# Mutating a minibinder against a DUF2750 domain-containing protein

The target is a DUF2750 domain-containing protein from Pseudomonadota: MNNMKILNVQSLNQVKRLDYFIRKVTDCEVIWGSYGESGWLLLSDKNGRKIVPFWPEKEFVNEYNVTHQYEYFPKKMDLYYFLDKWINGLTKDKINIAVFPVMGKESIIITPLELKDLLENELEQYE

The minibinder begins as this parent sequence: MRKIELLIGNTIYPAQVIDKDDEIEVRIKVGKPTEEEKELIFEAVDKLTEQGIMVVLSFNMYDD

Backbone model:
């Protein structure tokens, strides 16, 4: 992915970034997260809401980690493994998902089950 | 940046305190907690965030 594409995709509003995310993740059948020394990145805001961010491609994880000065690296996960294992775990732990967060922009935050529905609906179109 | 240790329940977790211009951030290295340990960690995180502290965790979520 070249730098112009990175800038153009990052400039999209949160609704269009959600659409881009769903299409890219289902097309590639992988989902990208941020992984540090002791595991995956989890954020808790001042209201106690717990959020795990995910991205459609490796380059956007790198941009996020650099901007926030995290010593983390991008790590991919098989989409079907995510749907099978992580959706249930995140739901049990009351953790929501930030979809394709970009510094300085609003992000859509959805429940694991809502994201599962969107991803499975998109996957059906490839059959 | 300061390296500290947090005692949560009966377990000591390595952590970092980062002073960003507008806020304090605490980064906690959790690893792979038991379910009981996870409950205690989330309780500790809630107390920190009530004080306006941003918390960042890293742990083995649902990996096998």
């Amino acid at each position: 992915m070249n730098n112009m594409k990175i800038l153009n995709v990052q400039s999209l509003n949160q609704v269009k970034r959600l659409d881009y995310f769903i299409r890219k993740v289902t097309d590639c059948e992988v989902i990208w997260g941020s992984y540090g020394e002791s595991g995956w990145l989890l954020l808790s805001d001042k209201n106690g809401r717990k959020i795990v961010p995910f991205w459609p491609e490796k380059e956007f994880v790198n941009e996020y980690n650099v901007t926030h000065q995290y010593e983390y690296f991008p790590k991919k996960m098989d989409l079907y493994y995510f749907l099978d294992k992580w959706i249930n775990g995140l739901t049990k732990d009351k953790i929501n998902i930030a979809v394709f967060p970009v510094m300085g922009k609003e992000s859509i935050i959805i429940t694991p089950l809502e994201l599962k529905d969107l991803l499975e609906n998109e996957l059906e179109q490839y059959e | 940046m300061r390296k500290i240790e947090l005692l949560i329940g009966n377990t000591i977790y390595p952590a970092q305190v980062i002073d960003k211009d507008d806020e304090i951030e605490v980064r906690i290295k959790v690893g792979k907690p038991t379910e009981e340990e996870k409950e205690l960690i989330f309780e500790a995180v809630d107390k920190l965030t009530e004080q306006g502290i941003m918390v960042v965790l890293s742990f083995n979520m649902y990996d096998d």

All structures and binding changes described here are computational predictions, not laboratory measurements.

## F59R

What happens when arginine replaces F59 on the binder's fourth strand?

F59R is computed to be neutral, and the parent sequence stays. Arginine preserves the backbone hydrogen bonds to target S38 and W40, still rests against L42, and adds a salt bridge to D93. That gain may be offset as binder K38 and F42 lose their packing against target D93.

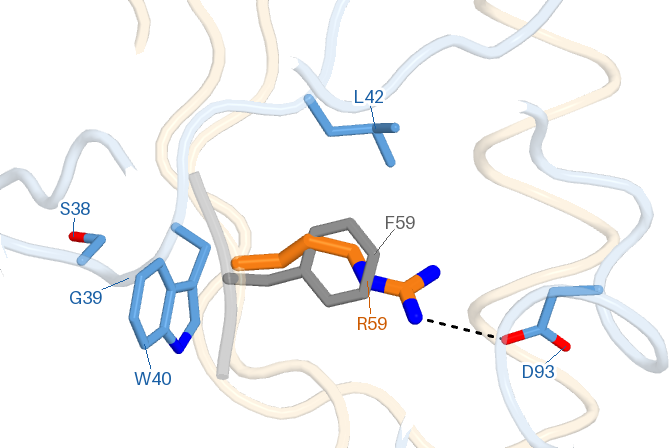
F59R beside target S38, W40, L42 and D93, with the old side chain gray, the new one orange and target residues blue. Dashes in these pictures mark polar contacts in a single prediction; the text follows the consensus of the predictions, so the two can differ.

## T49R and V56K

Do positive charges suit the first helix and fourth strand?

This variant is computed to be unfavorable. In the parent sequence, T49 lies against target S44, D45 and K46, and V56 against target L43 and Y70. The mutated binder cannot be placed reliably, and neither mutation can be blamed separately.

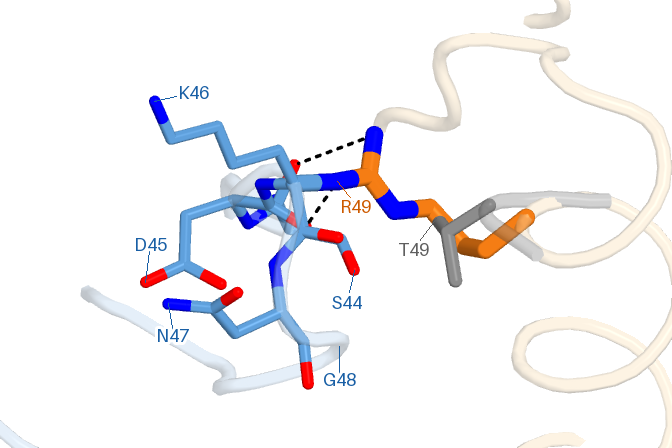
T49R near target S44, D45 and K46.

## V55S

How does a small polar residue fare at position 55 of the fourth strand?

V55S is computed to be favorable and enters the parent sequence. The backbone hydrogen bond to target S44 persists, while binder E23 and M54 gain contact with target K46, and binder T49 trades target S44 and D45 for G48. Any benefit may come from these neighboring adjustments, since serine adds no contact itself.

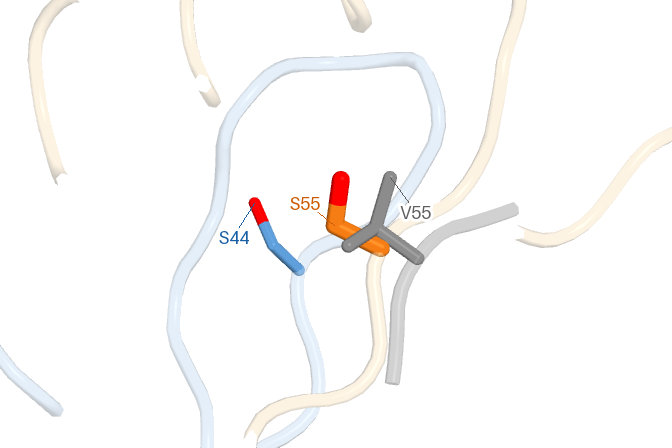
V55S next to target S44.

## K38S and F59V

What follows from shortening both K38 in the first helix and F59?

The pair is computed to be strongly unfavorable, leaving no dependable model of the complex. Binder K38 previously forms a salt bridge with target D93, and F59 meets target W40, L42 and W86. Shorter side chains could fall short at either site.

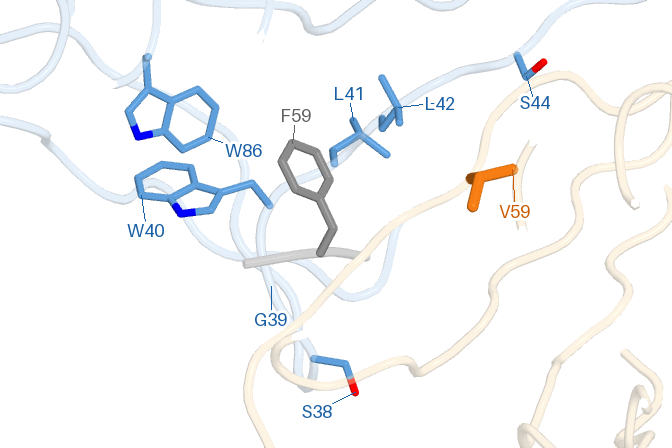
F59V, overlaid on the earlier pose, near target W40, L42 and W86.

## E23Q and L57Y

Does it help to neutralize E23 on the third strand and enlarge L57 on the fourth?

Together they are computed to be strongly unfavorable. In the parent sequence, E23 touches target K46, while L57 both packs and pairs its backbone with target L42. Tyrosine might crowd that pairing, but the variant's placement is uncertain and E23Q may contribute.

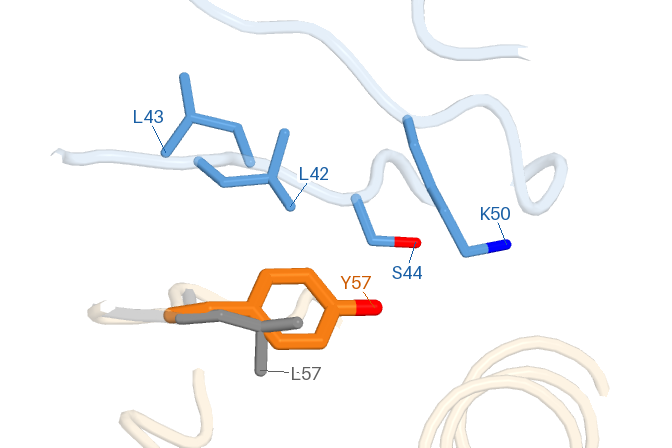
L57Y beside target L42, L43, S44 and K50.

## F59Y and D64E

What about adding a hydroxyl to F59 and lengthening the binder's terminal D64?

The computed effect is unfavorable. Y59 retains the backbone bond to target W40 and contact with L42. E64, however, only grazes target Y81, giving up aspartate's hydrogen bond there and its salt bridge to K85. Either those losses or a hydroxyl near nonpolar surface could be responsible.

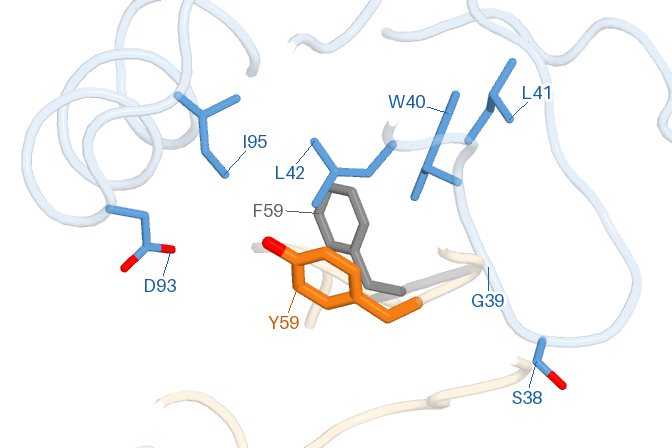
F59Y among target W40, L42, D93 and I95.

## E25M

Is methionine a useful replacement for E25 on the third strand?

E25M is computed to be unfavorable. Both side chains merely brush target Y70, and binder G31 gains a backbone hydrogen bond to target S38, so the contacts do not explain the decline.

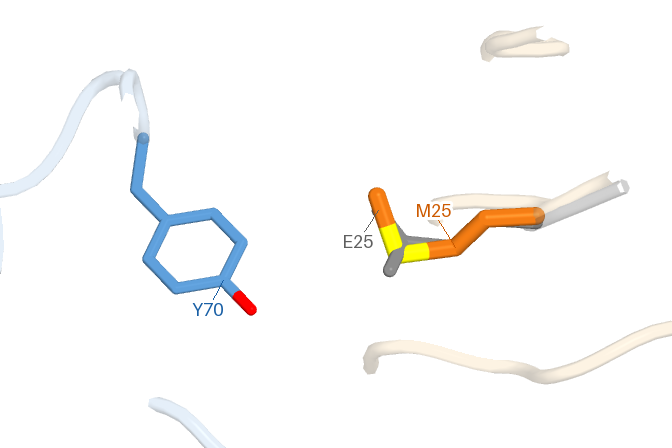
E25M next to target Y70.

## G52Y

How does the binder respond to tyrosine at G52, in the loop before its fourth strand?

This mutation is computed to be strongly unfavorable, with no trustworthy binding arrangement. Glycine hardly reaches target K46, so its value may lie in permitting a backbone turn that tyrosine would strain.

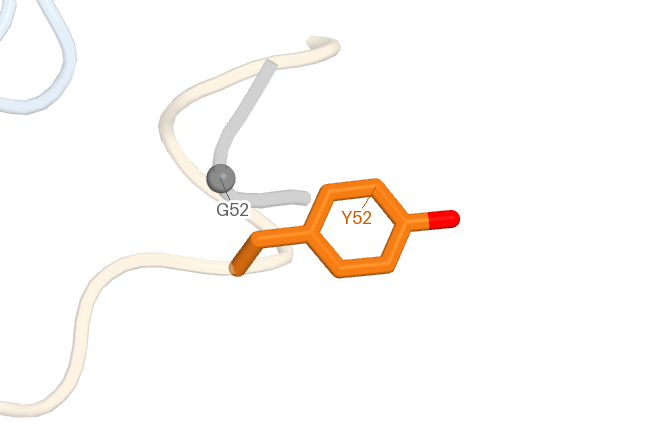
G52Y overlaid on the earlier pose, with no target residue close enough to draw.

## T49N and S58E

What do asparagine in the first helix and glutamate in the fourth strand bring?

The combination is computed to be favorable, and both mutations join the parent sequence. Where T49 simply rests against target K46, N47 and G48, N49 hydrogen-bonds to the S44 side chain and the S44 and D45 backbone.

E58 keeps serine's contact with target S38 and G39 and reaches farther, bonding to Y72 and the backbone of E37 and S38. A carboxylate is well suited to a loop's exposed backbone NH groups. Both new networks plausibly help, though their contributions cannot be separated.

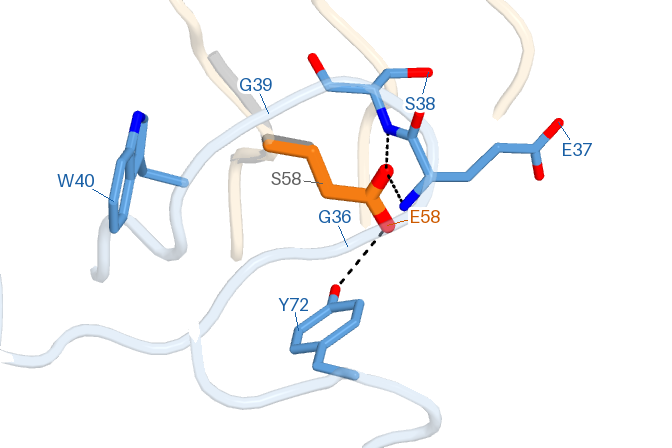
S58E with target G36, E37, S38, G39 and Y72.

## F42L and N49L

Can leucine serve at both of these positions in the first helix?

The variant is computed to be unfavorable. L42 of the binder keeps phenylalanine's contact with target K50 but loses D93. L49 only skims target S44 through G48, and its nonpolar side chain cannot replace asparagine's hydrogen bonds. Either loss could matter.

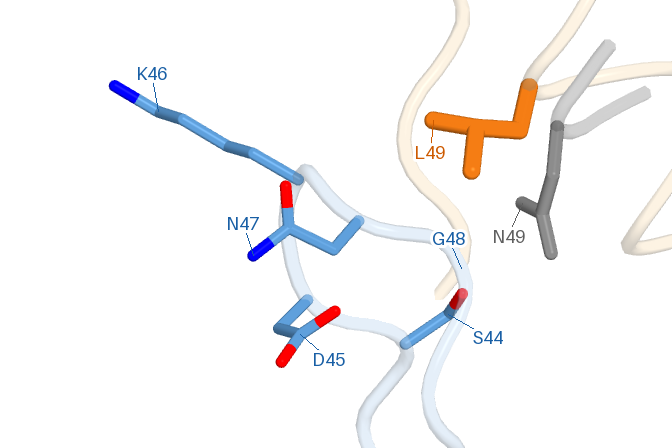
N49L alongside target S44 through G48.

## F59Q

How does glutamine compare with phenylalanine at binder position 59?

It is computed to be strongly unfavorable, and the binder's position becomes uncertain. F59 pairs its backbone with target W40 and covers L42. Glutamine probably suits this nonpolar patch poorly, lacking the longer hydrocarbon stem and salt bridge that may make arginine tolerable.

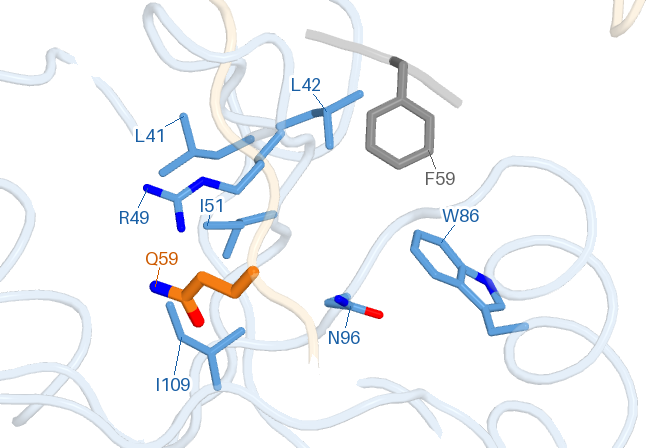
F59Q, overlaid on the earlier pose, with target L41, L42 and W86.

## D46Y and M54L

What results from tyrosine in the first helix together with leucine in the fourth strand?

The computed result is strongly unfavorable. The parent sequence has a salt bridge from D46 to target K50, and M54 lies against target D45 and K46. Tyrosine cannot supply that bridge, but M54L may also be costly, and no reliable complex emerges to distinguish them.

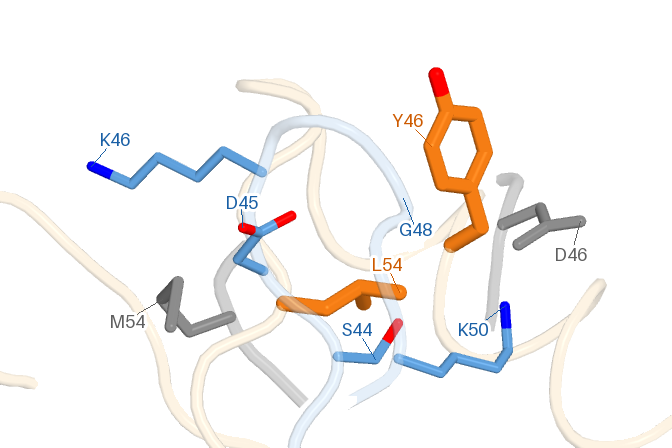
M54L and D46Y, overlaid on the earlier pose, near target D45, K46 and K50.

## S55W and M61V

What if S55 becomes tryptophan while M61, in the binder's tail, becomes valine?

These mutations are computed to be unfavorable. W55 packs against target L42, L43, S44 and K50 but loses the backbone bond to S44, and binder N49 loses its bonds to the target backbone. V61 gives up methionine's faint contact with target D93 and I95. The added packing may not repay the lost hydrogen bonds.

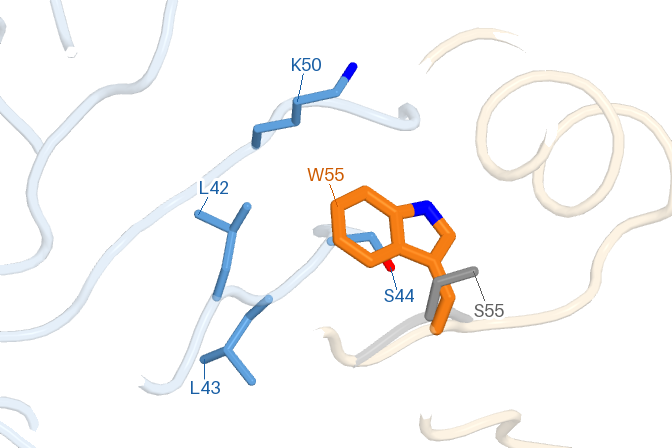
S55W against target L42, L43, S44 and K50.

## S55V and F59L

How does the fourth strand fare with valine restored at 55 and leucine at 59?

This variant is computed to be favorable and becomes the parent sequence. Backbone bonds to target S44 and W40 remain. Position 59 loses contact with target L42, but binder F42, M54 and N60 gain packing against target L42, L43 and Y35, respectively. The interface may settle better overall, though neither mutation earns separate credit.

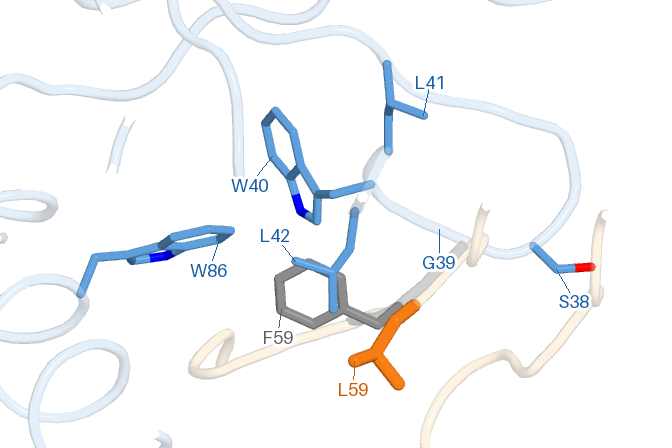
F59L near target W40, L42 and W86.

## L59I

Does moving the side-chain branch at binder position 59 matter?

L59I is computed to be favorable and is carried forward. Isoleucine holds the backbone bond to target W40 and recovers contact with L42, while binder E23 again meets target K46. Its shape and preference for strands may both help, although valine, similarly branched, fares poorly alongside K38S.

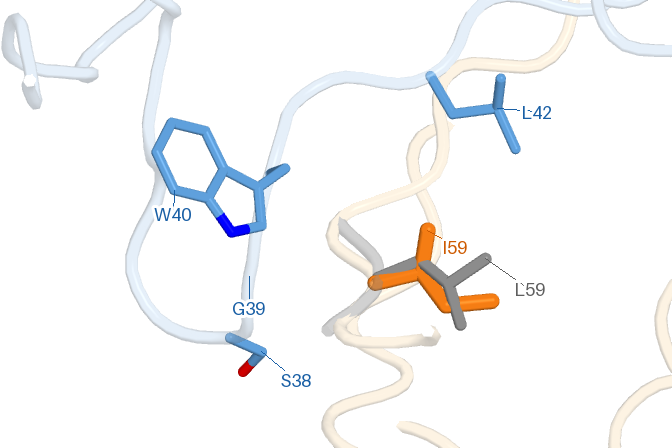
L59I beside target S38, G39, W40 and L42.

## N60D

What does a negative charge do at the end of the fourth strand?

N60D is computed to be unfavorable. Aspartate keeps asparagine's hydrogen bond and packing with target Y35, yet binder D64 loses its bond to target Y81. The extra charge may unsettle the already acidic tail.

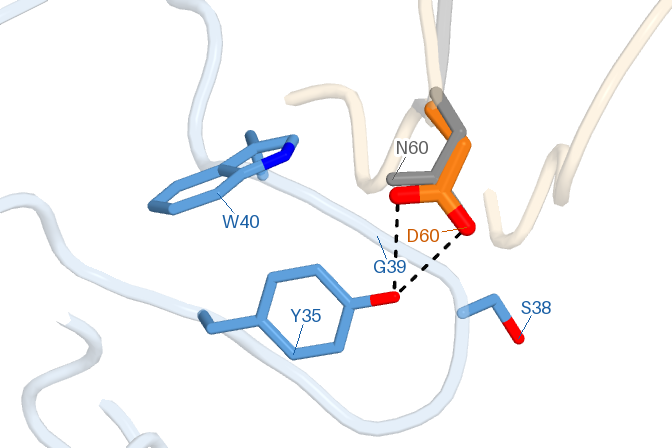
N60D with target Y35, S38, G39 and W40.

## M54I

Can isoleucine stand in for M54 on the fourth strand?

M54I is computed to make essentially no difference and is not retained. Contact with target K46 survives while that with D45 disappears, suggesting that the latter contributes little here.

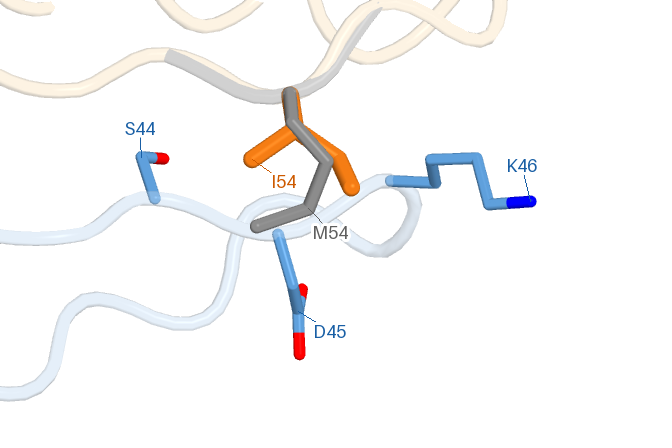
M54I near target S44, D45 and K46.

## What the target wants from a binder

The best design carries T49N, S58E and F59I, and its binding is computed to be far more favorable than at the start: MRKIELLIGNTIYPAQVIDKDDEIEVRIKVGKPTEEEKELIFEAVDKLNEQGIMVVLEINMYDD

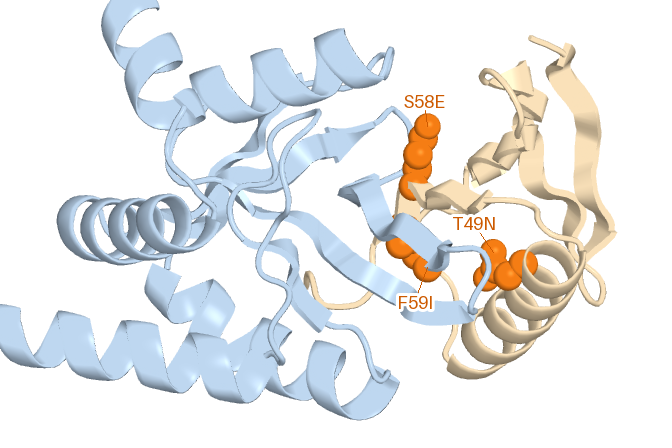
The final complex, with the target pale blue, the binder pale orange and side chains that differ from the start as orange spheres.

The predictions favor a binder strand whose backbone at positions 55, 57 and 59 pairs with target S44, L42 and W40. Nonpolar side chains accompany it: V56 against target L41, L43 and Y70, and F42, L57 and I59 against target L42. Isoleucine is preferred at 59, while serine or valine serves at 55.

Around this core they favor polar partners: N49 for target S44 and D45, E58 for target E37, S38 and Y72, and neutral N60 for target Y35. The confidently modelled complex also has salt bridges from binder K38 and D46 to target D93 and K50, and binder Y62, never mutated, lies against target W86 and L90.

The predictions argue against glutamine at 59, tyrosine at 52, aspartate at 60 and methionine at 25. Bulky aromatics at 55 or 57 and removal of those salt bridges also look risky, although that evidence comes only from paired mutations.